Biochemist: Our target is a DUF296 domain-containing protein from Archaea, possibly just one domain of it: MIMQSRETSDGFVVLKLDDGEDVMICLNIAILDHKIESAFIVAGIGMLRDAEIGFFNGGGYEKKLLAEPHELTSLQGSISTLDEVIIHLHCNLADASHRIIGGHLFSAKACVLNEILIKKTDVRLGRKLNPDTGLKELYLA

The starting design is a 73-residue minibinder: QEDEERKKALYESMELVKRLAKENGNEDSSNFLYYFRQFVRENLGFDSPEDYDPETIRKAAKELEKKLEQQEQ

Predicted structure:
């Protein structure tokens, strides 16, 4: 089947992702369908599999692939679209032993289902390269 | 109904965009919508793919698939 999304009158977007769906693709569809220019991912719960997380070490990201299913205990982030679409996500994931691991989320698939809440903002969010870090740094327009 | 079919076509198109980005060394491509809009604009002359009917979106997906096949040569 395909993910569902609904927008409230006060600018929240509620997403339900189906088992096996790519989290980043579904967020991009929500951006398109709800005309999201700038927003924050307020919460996300469910399960993920094939999650790729990272840690910025000053010169780049140290990445880790978590192939096994993990409980998604927190998902937060921002969406900025002024020049290019950037979905910046951080997460915490619990394994079968209830140990928590997390970081910058690069990619994942929904496992069982995901429930995500987004809040649109009229503060315009942009990104520009910071040459000292090599990262695209948030700015408020 | 038609909204669901449109979302399915968009999802399939963005899966192809993801594959194309990965094969071009853009592994950090959270920006699937940007690449999809650029591809559609450049190859099909459409500006706002979110308003397209399912047939038009599937046509865009076929053009993306052709581009991926050319890269696999």
């Amino acid at each position: 089947m395909i993910m569902q999304s609904r927008e409230t009158s006060d600018g929240f977007v509620v997403l339900k992702l189906d088992d096996g769906e790519d989290v980043m693709i579904c967020l991009n569809i929500a951006i398109l369908d709800h005309k999201i220019e700038s927003a924050f991912i307020v919460a996300g719960i469910g399960m993920l599999r094939d999650a790729e997380i990272g840690f910025f070490n000053g010169g780049g990201y140290e990445k880790k692939l978590l192939a096994e299913p993990h409980e998604l205990t927190s998902l937060q982030g921002s969406i900025s679209t002024l020049d290019e679409v950037i979905i910046h996500l951080h997460c915490n994931l619990a394994d079968a032993s209830h140990r928590i691991i997390g970081g910058h989320l690069f990619s994942a698939k929904a496992c069982v289902l995901n429930e995500i809440l987004i809040k649109k903002t009229d503060v315009r969010l942009g990104r520009k390269l910071n040459p000292d870090t090599g990262l695209k740094e948030l700015y408020l327009a | 109904q038609e909204d669901e079919e449109r979302k399915k076509a968009l999802y399939e198109s963005m899966e192809l965009v993801k594959r194309l980005a990965k094969e071009n060394g853009n592994e950090d491509s959270s920006n699937f919508l940007y690449y999809f809009r650029q591809f559609v604009r450049e190859n099909l002359g459409f500006d706002s793919p979110e308003d397209y009917d399912p047939e038009t979106i599937r046509k865009a997906a076929k053009e993306l698939e052709k581009k991926l096949e050319q890269q696999e040569q």

Where does it sit?

Structural biologist: All structures and binding outcomes here are computed, not measured. The binder's first helix lies along a target helix, with L10, Y11 and M14 against the target's I25, I29 and L32, and R6, K7 and K18 forming salt bridges to its D33 and D22. The following binder loop and the start of helix 2 meet the target's M24, N28 and V85.

Biochemist: What happens with K8R and F32L together?

Structural biologist: That mutant ranks better and becomes the best design so far. In helix 1, arginine rests against the target's I2, which lysine only grazed. In helix 2, the smaller leucine keeps the target's I25 but leaves M24, while the binder's S29 and S30 pick up M24 and I87. Either mutation could be responsible.

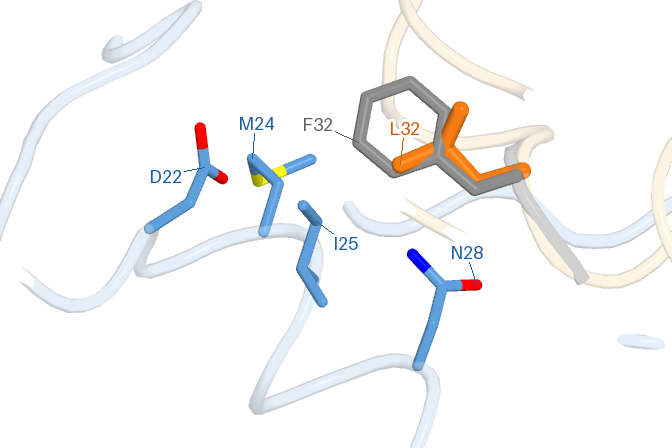
F32L near the target's D22, M24, I25 and N28, with the old side chain gray, the new one orange and target residues blue. These views use one predicted model apiece and draw its polar contacts as dashes; the description keeps to bonds found in a majority of the models.

Biochemist: And adding M14F and Y34G?

Structural biologist: The pair ranks far better and is carried forward. Methionine touched the target's I25 and N28; phenylalanine also reaches I29, plausibly filling that greasy surface more fully. In helix 2, Y34 had no lasting contact and glycine just brushes the target's V85. The binder's S30 gains hydrogen bonds to N28 and the I87 backbone, so losing the tyrosine may let the loop settle, but the two effects can't be separated.

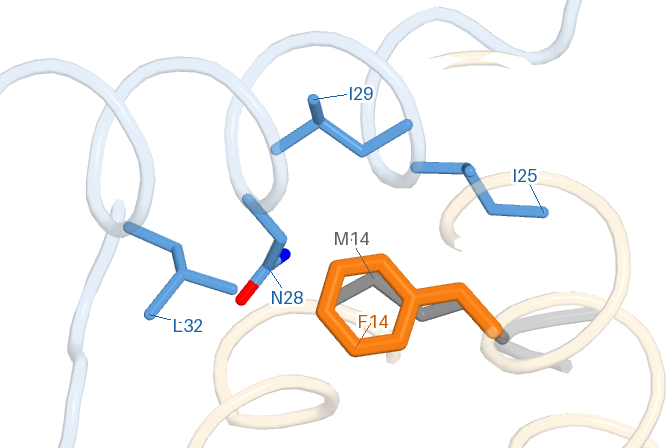
M14F with the target's I25, N28, I29 and L32.

Biochemist: What about L10V, in helix 1?

Structural biologist: It ranks far worse, so leucine stays. Leucine spans the target's I29 and L32, whereas valine reaches only I29. Valine is shorter and branches next to the backbone, which probably suits this helical position poorly.

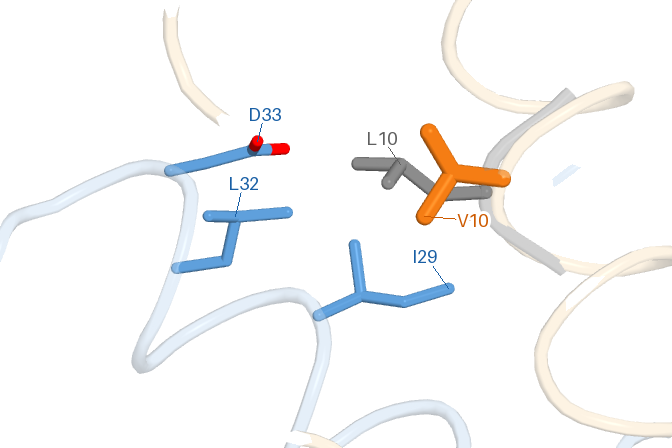
L10V with the target's I29, L32 and D33.

Biochemist: How does E50D fare?

Structural biologist: The ranking is about the same, and E50 remains. Both acids lean on the target's L32 from a binder loop, so the extra length seems unimportant.

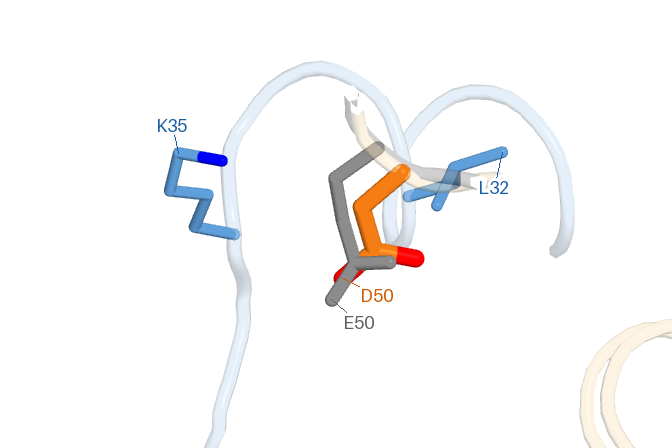
E50D beside the target's L32 and K35.

Biochemist: And D28H, in the loop after helix 1?

Structural biologist: This one ranks better and is now the best design so far. The aspartate began paired with the target's K63 but by now has no stable partner. Histidine hydrogen-bonds to the target's E52 and lies against F106; a polar ring suits an acid beside an aromatic. The binder's N31 also gains a backbone-to-backbone hydrogen bond with V85.

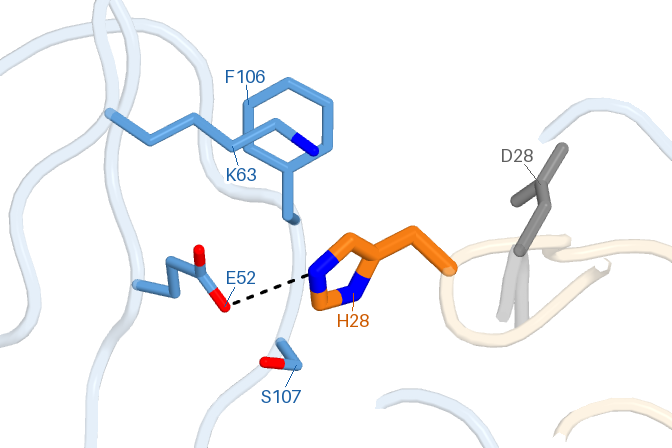
D28H among the target's E52, K63, F106 and S107.

Biochemist: What do L10I and Q71D do?

Structural biologist: Together they rank worse and are dropped. Isoleucine still touches the target's I29 and L32, and position 71, in helix 3, has no steady contact either way. The binder's K7, however, loses its links to the target's Q4, S5 and D33, gaining a hydrogen bond to the M3 backbone.

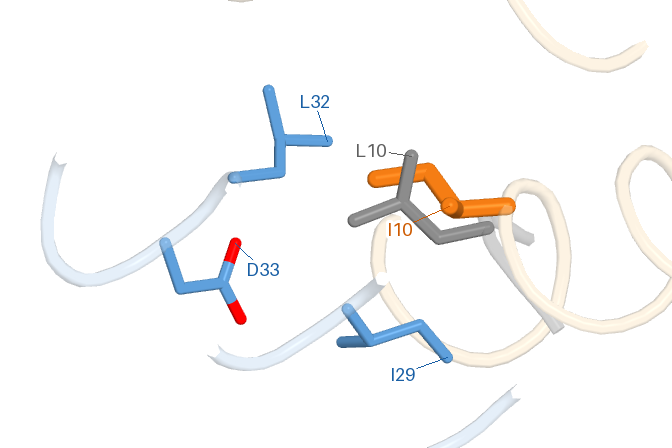
L10I against the target's I29, L32 and D33.

Biochemist: Suppose L10I comes with E27T instead?

Structural biologist: Again the mutant ranks worse and is set aside. Neither residue at loop position 27 engages the target. Isoleucine keeps leucine's partners, but the binder's K7 once more lets go of Q4 and S5, which casts suspicion on the shared mutation.

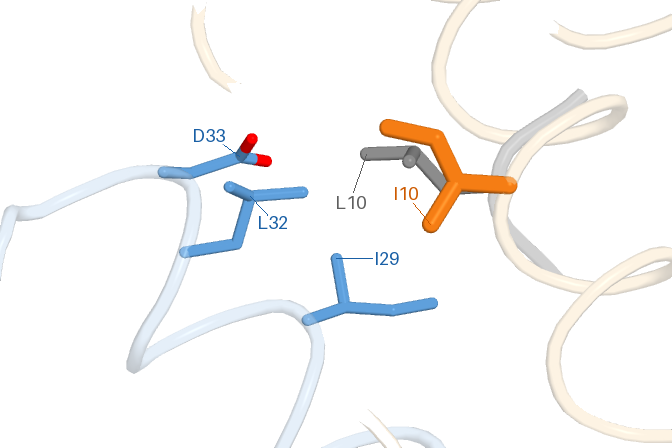
L10I and the target's I29, L32 and D33.

Biochemist: What about S30I?

Structural biologist: It ranks worse, so we keep serine. Serine nestles against the target's M24 and I87, hydrogen-bonding to N28 through its own backbone and to the backbones of V85 and I87. Isoleucine holds none of these, and the binder's H28 loses E52 and F106. A bulky residue with no hydroxyl apparently displaces the loop.

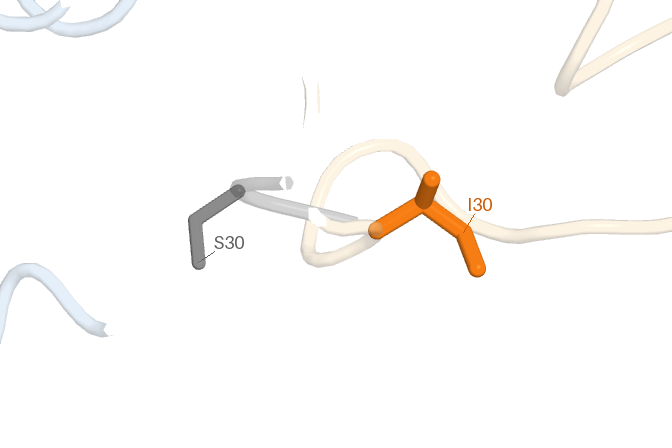
S30I, with the old binder laid onto the new pose and no target residue near enough to draw.

Biochemist: And E4K with R6N, early in helix 1?

Structural biologist: A worse ranking, and neither is kept. Lysine only skims the target's I2, where glutamate rested, and the short, neutral asparagine gives up arginine's salt bridge to D33. The binder's K7 also loses M3, Q4 and S5. The lost charge pair is a plausible cause, though it isn't isolated.

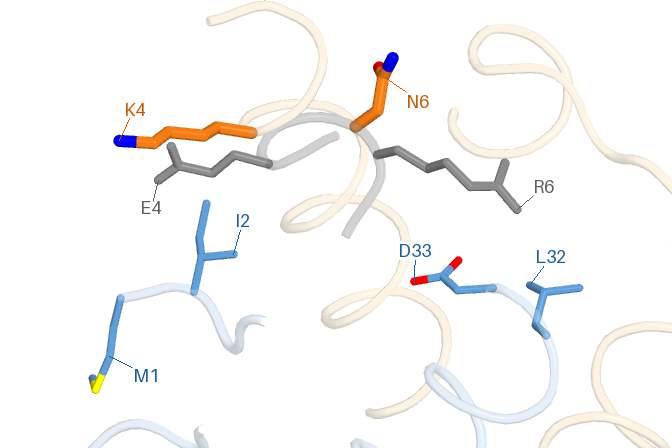
E4K and R6N with the target's M1, I2, L32 and D33.

Biochemist: How about N31E and E50N?

Structural biologist: That combination ranks far worse and is discarded. N31 sat against the target's E84 and V85, hydrogen-bonded to the V85 backbone. Glutamate loses all of that, perhaps repelled by E84, and the binder's H28 and S30 lose hydrogen bonds too. N50 trades side-chain packing for a hydrogen bond to the target's L32 backbone. I suspect N31E, but can't exclude E50N.

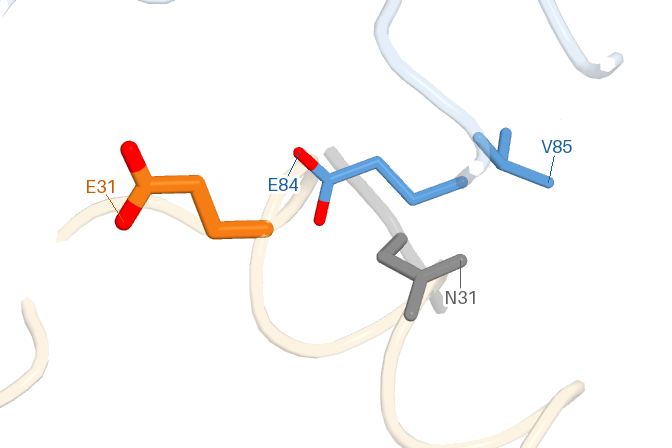
N31E beside the target's E84 and V85.

Biochemist: What comes of K18Q and E23I, both in helix 1?

Structural biologist: They leave the ranking essentially unchanged and aren't adopted. Glutamine replaces the salt bridge to the target's D22 with a hydrogen bond and still touches I25, apparently an adequate exchange. Position 23 stays clear of the target.

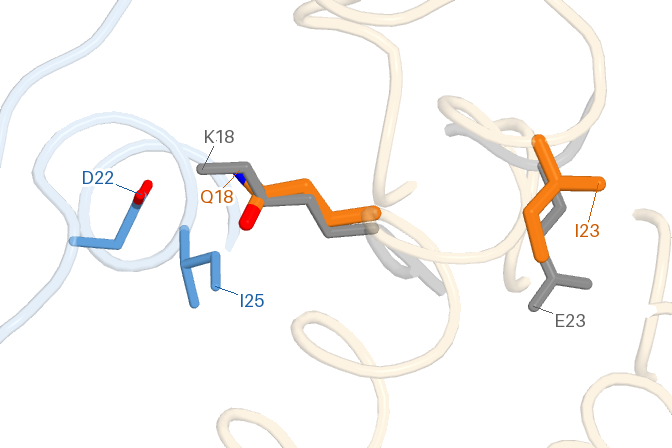
K18Q and E23I, shown with the target's D22 and I25.

Biochemist: And L10I alone?

Structural biologist: By itself it ranks worse, so L10 stays. The target's I29 and L32 remain in contact, yet the binder's K7 loses Q4, S5 and D33. Like valine, isoleucine branches next to the backbone, which may shift how the helix sits. This mutation could account for both earlier pairs containing it.

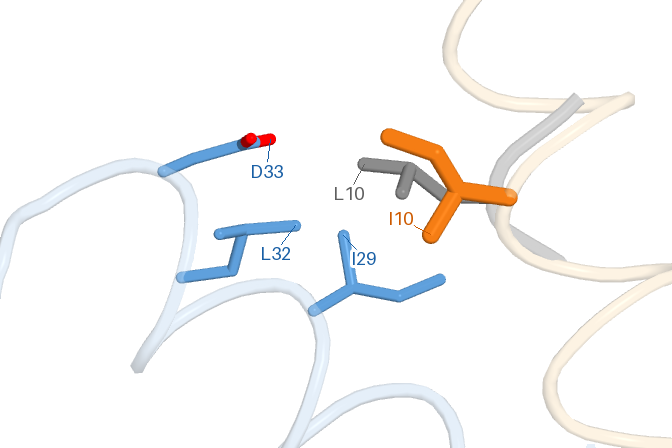
L10I next to the target's I29, L32 and D33.

Biochemist: What does E15F do?

Structural biologist: It ranks about level, and glutamate is retained. Either side chain touches only the target's I25 from helix 1, so the ring finds nothing new to cover.

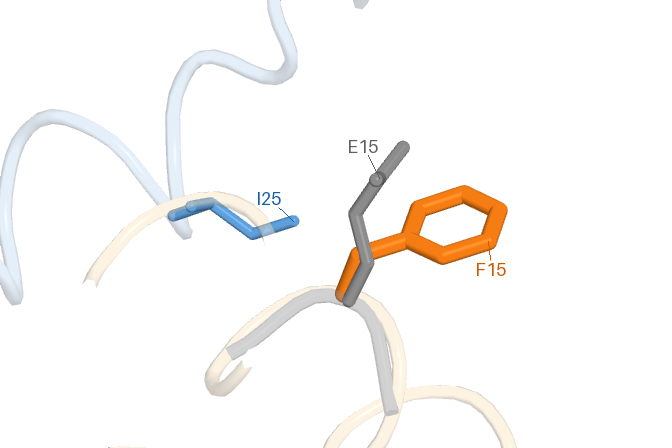
E15F beside the target's I25.

Biochemist: And S30M?

Structural biologist: Methionine ranks worse and is not kept. It loses all of serine's contacts, while the binder's H28 and N31 give up hydrogen bonds to E52 and V85. A flexible chain does not rescue the position, suggesting it needs something small and polar.

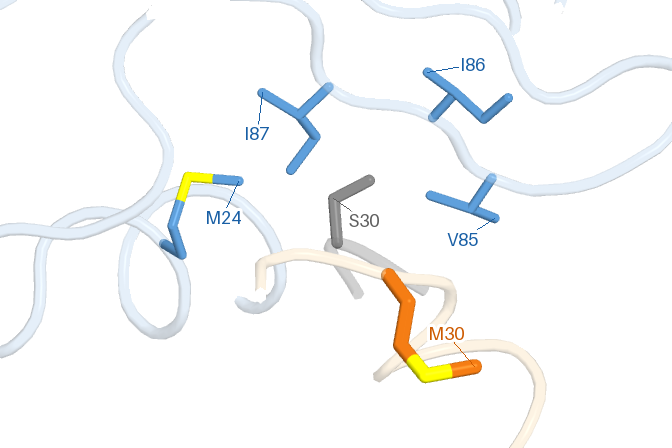
S30M with the target's M24, V85, I86 and I87.

Biochemist: What about Q1S with K18Q?

Structural biologist: There is no real change in rank, so neither is carried on. The binder's first residue has no regular partner either way, and Q18 again hydrogen-bonds to the target's D22 while touching I25. A charge there looks optional.

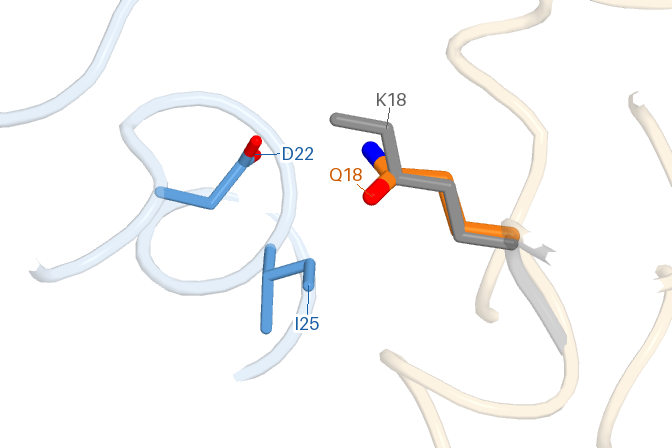
K18Q with the target's D22 and I25.

Biochemist: And Y52L with P54L?

Structural biologist: The mutant ranks much the same and isn't adopted. Loop residue Y52 had no firm contact, and leucine only brushes the target's L32. Position 54, in helix 3, stays off the interface. The binder's K7 loses Q4 and D33 without evident cost, so those contacts alone don't explain the rankings.

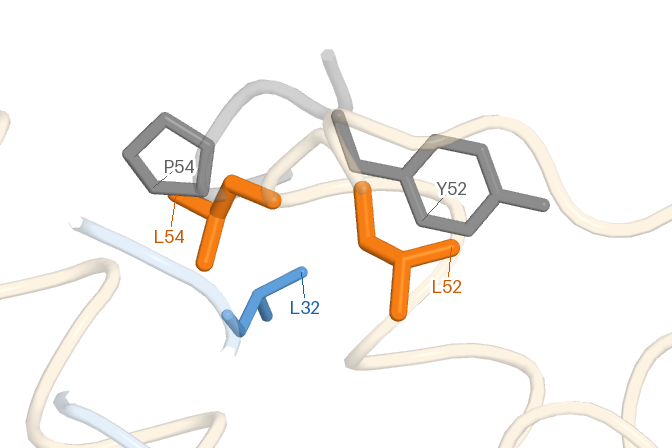
Y52L and P54L, shown with the target's L32.

Biochemist: Which design comes out on top?

Structural biologist: The one carrying K8R, M14F, D28H, F32L and Y34G. It ranks far better than the start, with a confidently predicted interface: QEDEERKRALYESFELVKRLAKENGNEHSSNLLGYFRQFVRENLGFDSPEDYDPETIRKAAKELEKKLEQQEQ

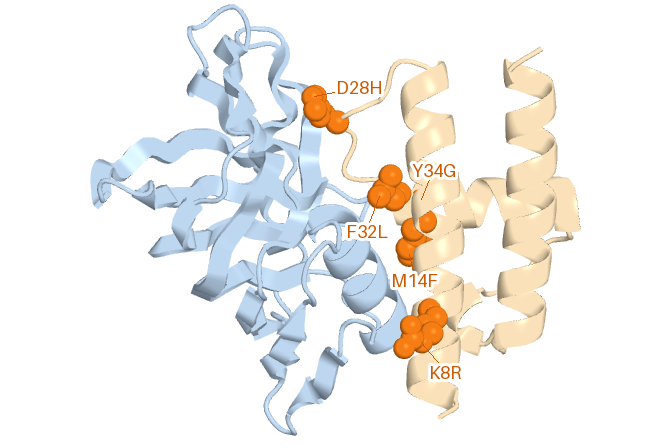
The final complex, with the target pale blue, the binder pale orange and side chains that differ from the start as orange spheres.

Biochemist: So what does this target want from a binder?

Structural biologist: The predictions favor hydrophobic cover for the target's M24, I25, I29 and L32, supplied by the binder's L10, Y11, F14, L32 and L33. Position 10 prefers leucine to valine or isoleucine. Around that core, R6 and K7 pair with the target's D33, R8 rests on I2, and either lysine or glutamine at 18 serves D22.

They also favor a closely fitted polar loop: H28 against the target's E52 and F106, a small S30 bonding to the V85 and I87 backbone, and N31 beside V85. Avoid bulky hydrophobes at 30, and probably an acid at 31 or losing the charge at 6. F14, G34, R8 and L32 arrived in pairs, so their individual worth is uncertain, while added hydrophobic residues at 15, 23, 52 and 54 bring no predicted gain.